The binder covers a largely helical surface of the ribonuclease VapC, where hydrophobic side chains lie beside several acidic ones. It is a nanobody, and it meets this surface with its three CDR loops and part of its framework.

Target sequence: MFVDASALTSILAAEGDAPELLARLQKARVRITSPLAVWETVLAISRILDLEVRHAHEAVEEFLALAEIQVTAVPPEARDHAIDAYDRYGKSRHPASLNFGDCFAYACARIAGVPLLYKGDDFPQTDIETA

Starting nanobody: EVQLVESGGGLVQPGGSLTLSCAASGFTFASSLMAWYRQAPGKKRELVAGIILSGSADYMDSVKGRFTISRDNAKNSVYLQMNSLRAEDTAVYYCATTGRAGDELILVWGQGTLVTVSS

This is the structural model for those sequences.
Amino acid sequence: MFVDASALTSILAAEGDAPELLARLQKARVRITSPLAVWETVLAISRILDLEVRHAHEAVEEFLALAEIQVTAVPPEARDHAIDAYDRYGKSRHPASLNFGDCFAYACARIAGVPLLYKGDDFPQTDIETA
Amino acid sequence: EVQLVESGGGLVQPGGSLTLSCAASGFTFASSLMAWYRQAPGKKRELVAGIILSGSADYMDSVKGRFTISRDNAKNSVYLQMNSLRAEDTAVYYCATTGRAGDELILVWGQGTLVTVSS
């Protein structure tokens, strides 16, 4: 599965659906994310939990190790898939309202041929397979 | 069975000190993320302090310089030393972990311990 920043953030901030997301995460044998998703998660955690960015970054990295989530490169092909995702589902273009990070999570999951783990109502309005 | 058991709460005067303890069992403590949260009546639960595997700690602004989080992996315990206590520190304090029990990822809270700061 590809783990989106929205799922990582919910788990690390201990939001109400964190236990369910964690249960779904552990069902997968292979867990991947991207450098972009890590970046988004660190900034979100820093803001939500009022942590220094360096400390939020350390917490995110330790969770990735604990949960055996591999950070994989964003391949050059991802740009084409992310632009297509924005054209089809992007903010101001479609009710799914995908932003920059969402479009790259979509692209990375499609290229890897894996379902996406996320929180919220945006991705269900797309053709992405849910994890 | 995964458990977190807090202790050390009580009634203390302003300016006083308390040490909270959290005893952990049923999971791999040495590889877990540990934190203290608090919740005052009518307020949202807030992060007070967190400690990672490297021993790096972070604190909410209002407790910096007064509170210290620490962990003892040999005793499977996390501590919160609270100094220079103020009335606004009155809350139920919870220990929390994100960790692993065998192959299972866990997110667990303790039952909480009450700290009351009053004259």

All structures and rankings here are computed predictions of binding, with nothing measured. Residues are numbered sequentially along each chain, not by an antibody scheme. Each candidate makes one replacement in the current lead, initially the starting nanobody, and is compared with it.

## Candidate 1: position 100

The binder's R100, in CDR3, hydrogen-bonds to the backbone of target L66 but lies near the positive target R31. How does R to N at position 100 fare?

Prediction: It ranks lower, so arginine stays. The variant cannot be placed reliably on the target, leaving the cause unclear.

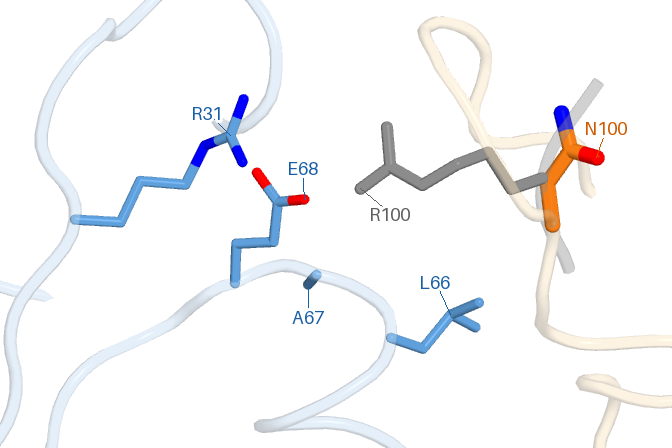
R to N at position 100, overlaid on the earlier pose, with the old side chain gray, the new one orange, and target R31, L66, A67 and E68 blue. Dashes in these pictures mark polar contacts in a single prediction; a bond that most other predictions lack is treated as absent in the text.

## Candidate 2: position 98

In CDR3, T98 rests against target F63. What follows from T to L at position 98?

Prediction: The candidate ranks far higher and becomes the current lead. L98 reaches target I11 and L22 as well as F63. Binder L33 trades target E62 for A59, and binder L107 gains target A14. The longer, nonpolar side chain probably fills this hydrophobic patch better.

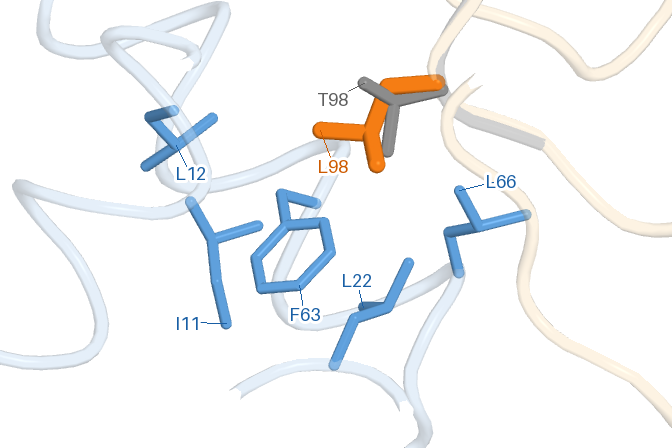
T to L at position 98, with target I11, L22 and F63.

## Candidate 3: position 53

L53 in CDR2 lies against target E62 and hydrogen-bonds to it through its own backbone. Where does L to K at position 53 rank?

Prediction: Higher, and lysine is carried forward. The backbone bond survives while the packing goes. A positive charge may suit this acidic region, although no salt bridge appears.

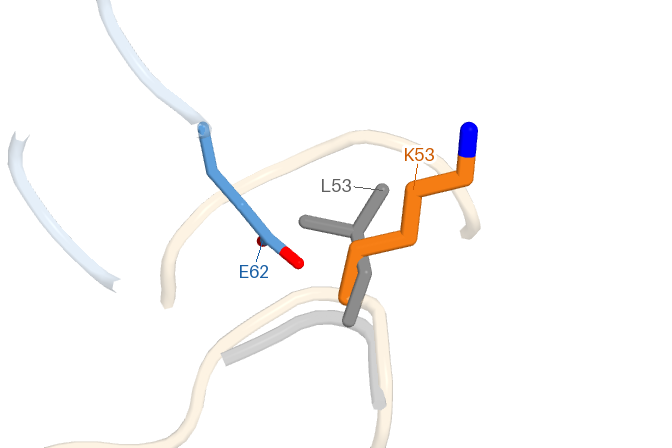
L to K at position 53, beside target E62.

## Candidate 4: position 98

The binder's L98 now contacts target I11, L22 and F63. What does L to I at position 98 do?

Prediction: The rank is about the same, and leucine stays. Isoleucine touches target I11, L12 and F63. Binder D58 loses its hydrogen bond to target H55, and binder L107 leaves target P19. Either hydrophobic isomer seems to suit the patch.

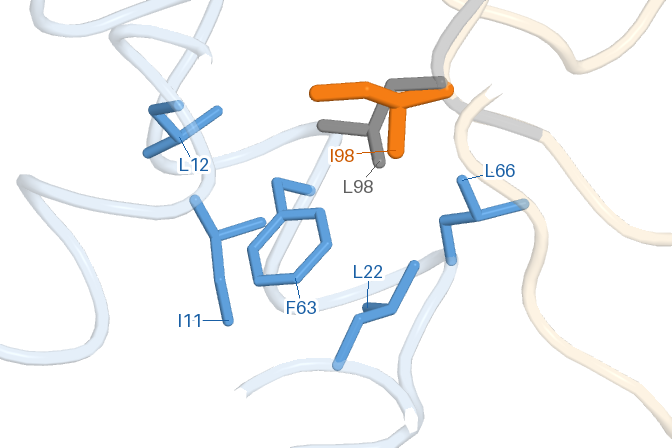
L to I at position 98, among target I11, L12, L22 and F63.

## Candidate 5: position 106

I106 in CDR3 only grazes target L22. How does I to V at position 106 compare?

Prediction: It ranks about level and is not kept. Valine grazes the same residue, suggesting that the extra carbon contributes little.

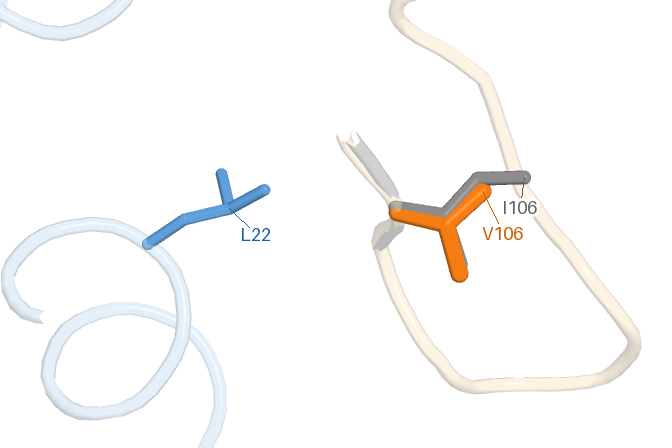
I to V at position 106, near target L22.

## Candidate 6: position 105

L105 in CDR3 nestles against target L22, Q26, L66 and A67, and its backbone hydrogen-bonds to Q26. What happens with L to P at position 105?

Prediction: This candidate ranks far lower and is dropped. No dependable bound arrangement emerges. Proline lacks leucine's reach, restricts the backbone and has no amide hydrogen to donate, any of which could unsettle the loop.

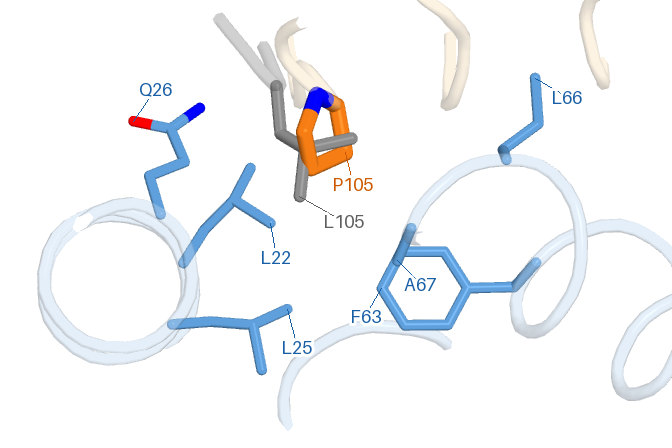
L to P at position 105, with target L22, Q26, L66 and A67.

## Candidate 7: position 104

E104 in CDR3 brushes target Q26. Where does E to Q at position 104 land?

Prediction: Roughly even with the current lead, which stands. Glutamine keeps the faint contact, so the charge here seems unimportant.

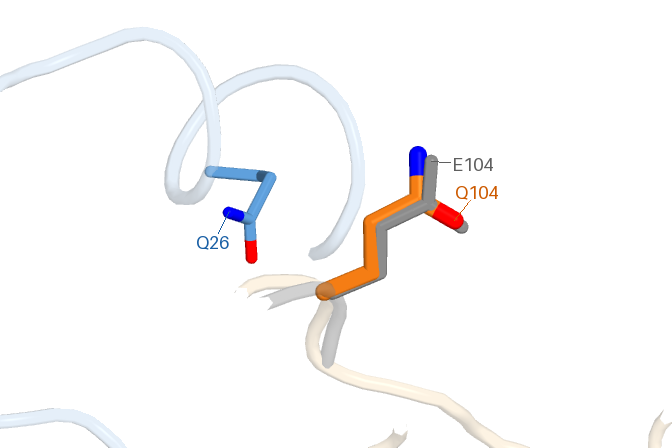
E to Q at position 104, beside target Q26.

## Candidate 8: position 58

D58 in CDR2 contacts target L51 and H55. It hydrogen-bonds to H55 and to the backbone of target E52, whose negative charge is close to its own. How does D to K at position 58 fare?

Prediction: It ranks lower and is set aside. Lysine keeps the packing and forms a salt bridge with target E58, but aspartate's hydrogen bonds vanish. Binder L33 also loses target A59, while binder K53 and D61 lose backbone hydrogen bonds to target E62 and D50, respectively. Together, these losses may outweigh the new charge pair.

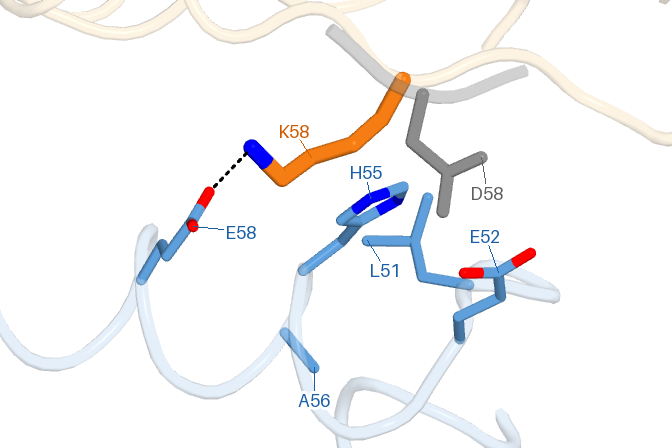
D to K at position 58, with target L51, E52, H55 and E58.

## Candidate 9: position 105

The binder's L105 still touches target L22, Q26, L66 and A67. What comes of L to I at position 105?

Prediction: The rank hardly moves, and leucine remains. Isoleucine keeps the backbone bond to Q26 and all those contacts except L66. Binder L98 loses target L22, and binder L107 loses target P19. A similar hydrophobic residue with an ordinary backbone apparently suffices.

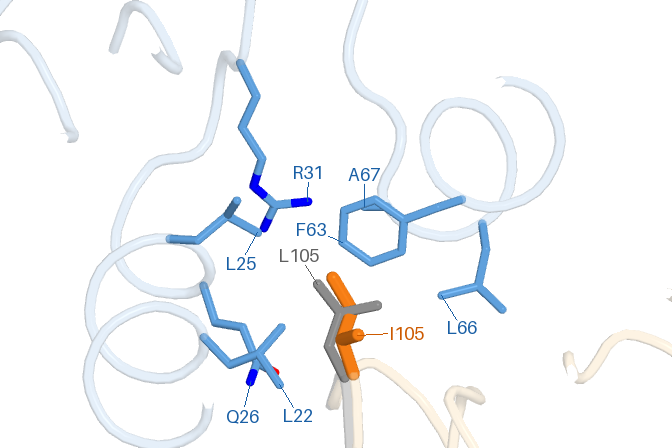
L to I at position 105, with target L22, Q26, L66 and A67.

## Candidate 10: position 33

L33 in CDR1 sits against target A59 and E62. Where does L to Y at position 33 rank?

Prediction: Far lower, so leucine is retained. Tyrosine finds no lasting contact with the target, and binder D58 loses its hydrogen bond to the backbone of target E52. The ring is probably too bulky to fit against this helix.

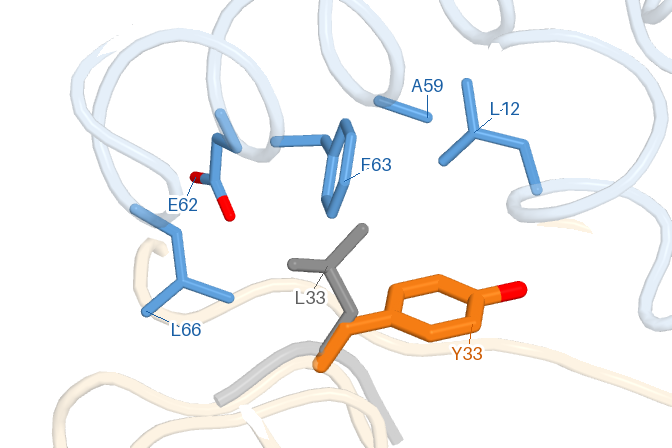
L to Y at position 33, with target A59, E62 and F63.

## Candidate 11: position 100

The binder's R100 still bonds to the backbone of target L66, near target R31. What is the effect of R to S at position 100?

Prediction: The two rank alike, and arginine stays. Serine only skims L66, so arginine's hydrogen bond appears dispensable here. Asparagine was tried in an earlier lead, and the contacts do not explain why it fared differently.

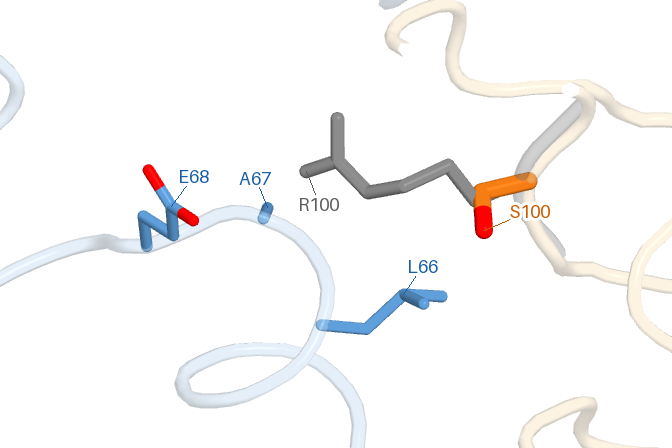
R to S at position 100, near target L66, A67 and E68.

## Candidate 12: position 58

The binder's D58 retains its hydrogen bonds and its packing against target L51 and H55, close to the acidic E52. How does D to M at position 58 compare?

Prediction: It ranks higher and takes over as the current lead. Methionine gives up the hydrogen bonds but touches target L51, H55 and A59, while binder I52 loses A59. Flexible nonpolar packing, with relief from charge repulsion, is a plausible reason.

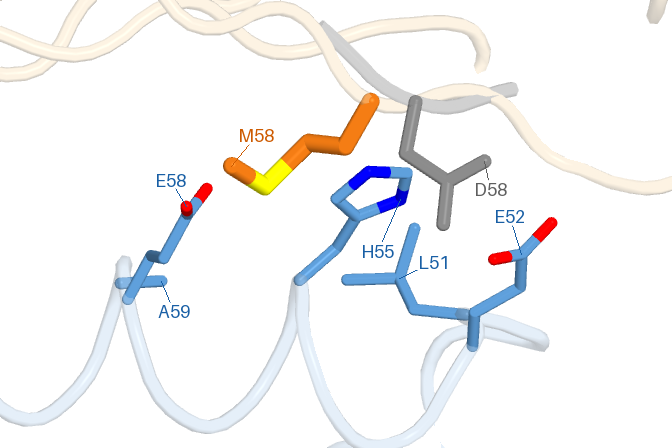
D to M at position 58, with target L51, E52, H55 and A59.

## Candidate 13: position 33

The binder's L33 still meets target A59 and E62. What does L to I at position 33 bring?

Prediction: A similar rank, leaving the current lead in place. Isoleucine contacts target E62 and F63, binder K53 loses its bond to E62, and binder L107 shifts from target P19 to A14. Matching leucine's size probably makes the replacement tolerable.

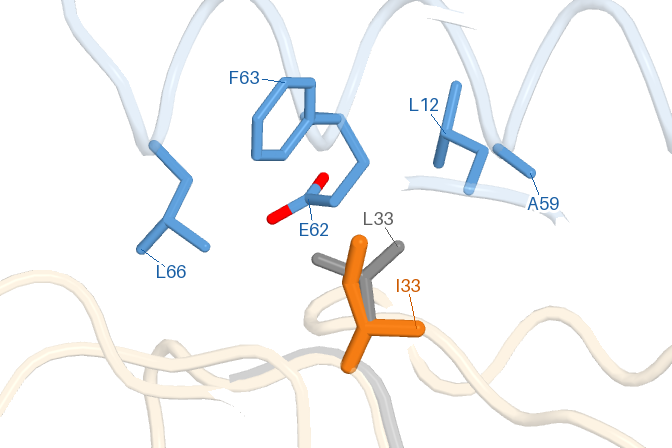
L to I at position 33, with target A59, E62 and F63.

## Candidate 14: position 57

A57 in CDR2 makes slight contact with target H55. How does A to S at position 57 fare?

Prediction: The rank is essentially unchanged, and alanine stays. Serine's contact is just as slight, and its hydroxyl seems to find no partner on the target.

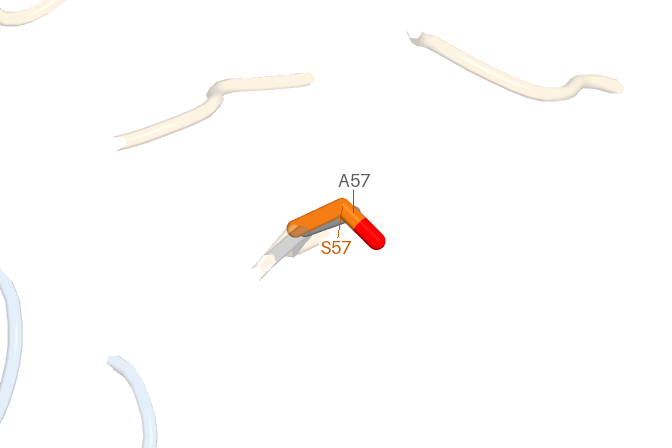
A to S at position 57, with no target residue near enough to draw.

## Candidate 15: position 58

The binder's M58 lies against target L51, H55 and A59. What follows from M to W at position 58?

Prediction: The candidate ranks far lower, so methionine is kept. Tryptophan touches the same residues, but binder K53 and D61 lose their backbone bonds to target E62 and D50. The large, rigid ring may push the neighbouring interface out of alignment.

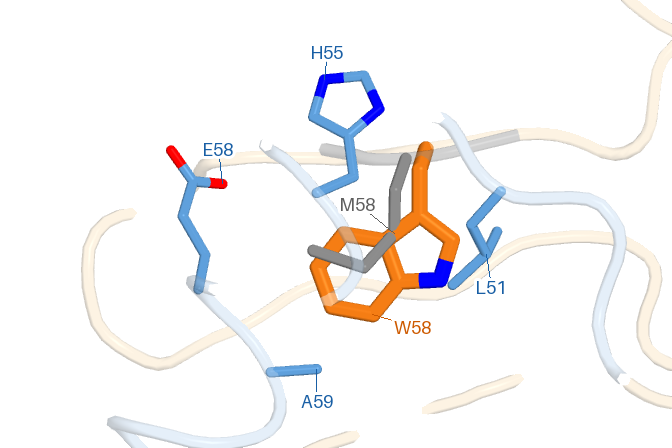
M to W at position 58, with target L51, H55 and A59.

## Candidate 16: position 31

S31 in CDR1 just reaches target L66. Where does S to L at position 31 land?

Prediction: It ranks on a par with the current lead and is not adopted. Binder K53 gains packing against target E62, but leucine still only brushes L66, probably too peripherally to matter.

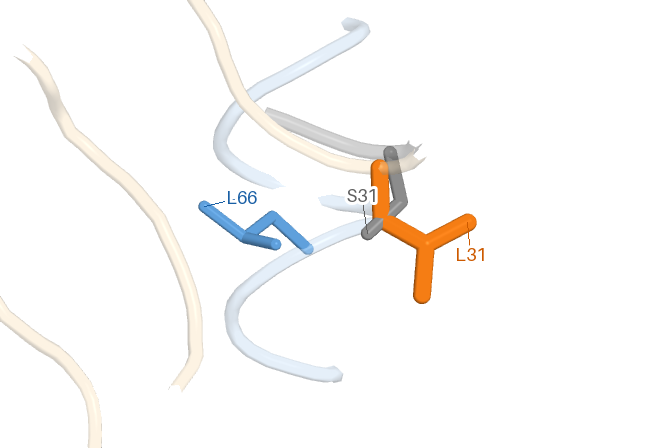
S to L at position 31, near target L66.

## What this target wants

Candidate 12 is the best design overall and ranks far higher than the start in predicted binding. It carries L to K at position 53, D to M at position 58 and T to L at position 98.

Final nanobody: EVQLVESGGGLVQPGGSLTLSCAASGFTFASSLMAWYRQAPGKKRELVAGIIKSGSAMYMDSVKGRFTISRDNAKNSVYLQMNSLRAEDTAVYYCATLGRAGDELILVWGQGTLVTVSS

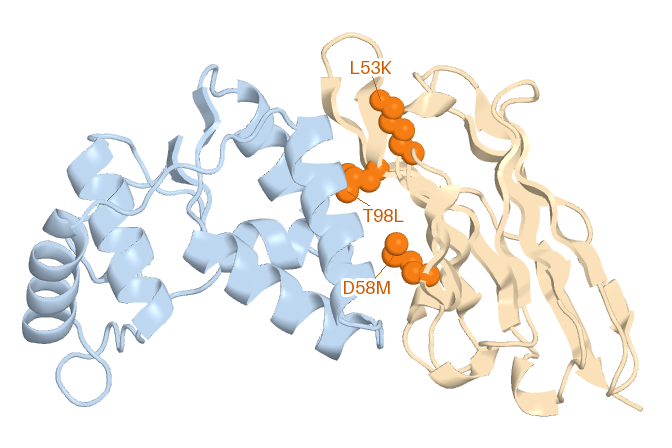
The final complex, with the target pale blue, the binder pale orange and the side chains that differ from the start as orange spheres.

The predictions favor medium-sized hydrophobic side chains at the heart of the interface. Leucine or isoleucine suits binder position 98 against target I11 and F63, position 105 against target L22, Q26 and A67, and position 33 against the helix bearing target E62. Methionine suits position 58, beside target L51, H55 and A59. Binder L47, I52, L107 and W109 add further packing, though none is varied here.

Along the acidic stretch, the predictions favor lysine over leucine at binder position 53, near target E62. Binder S56, D61 and K64 supply modelled polar links to target E58, D50 and E52, respectively. The replacements tried at the lightly engaged binder positions 31, 57, 104 and 106 make little difference.

The predictions disfavor tyrosine at binder position 33, tryptophan or lysine at 58, proline at 105 and, at least in the starting design, asparagine at 100. Overall, they appear to reward a close nonpolar fit more than added bulk or any single new salt bridge.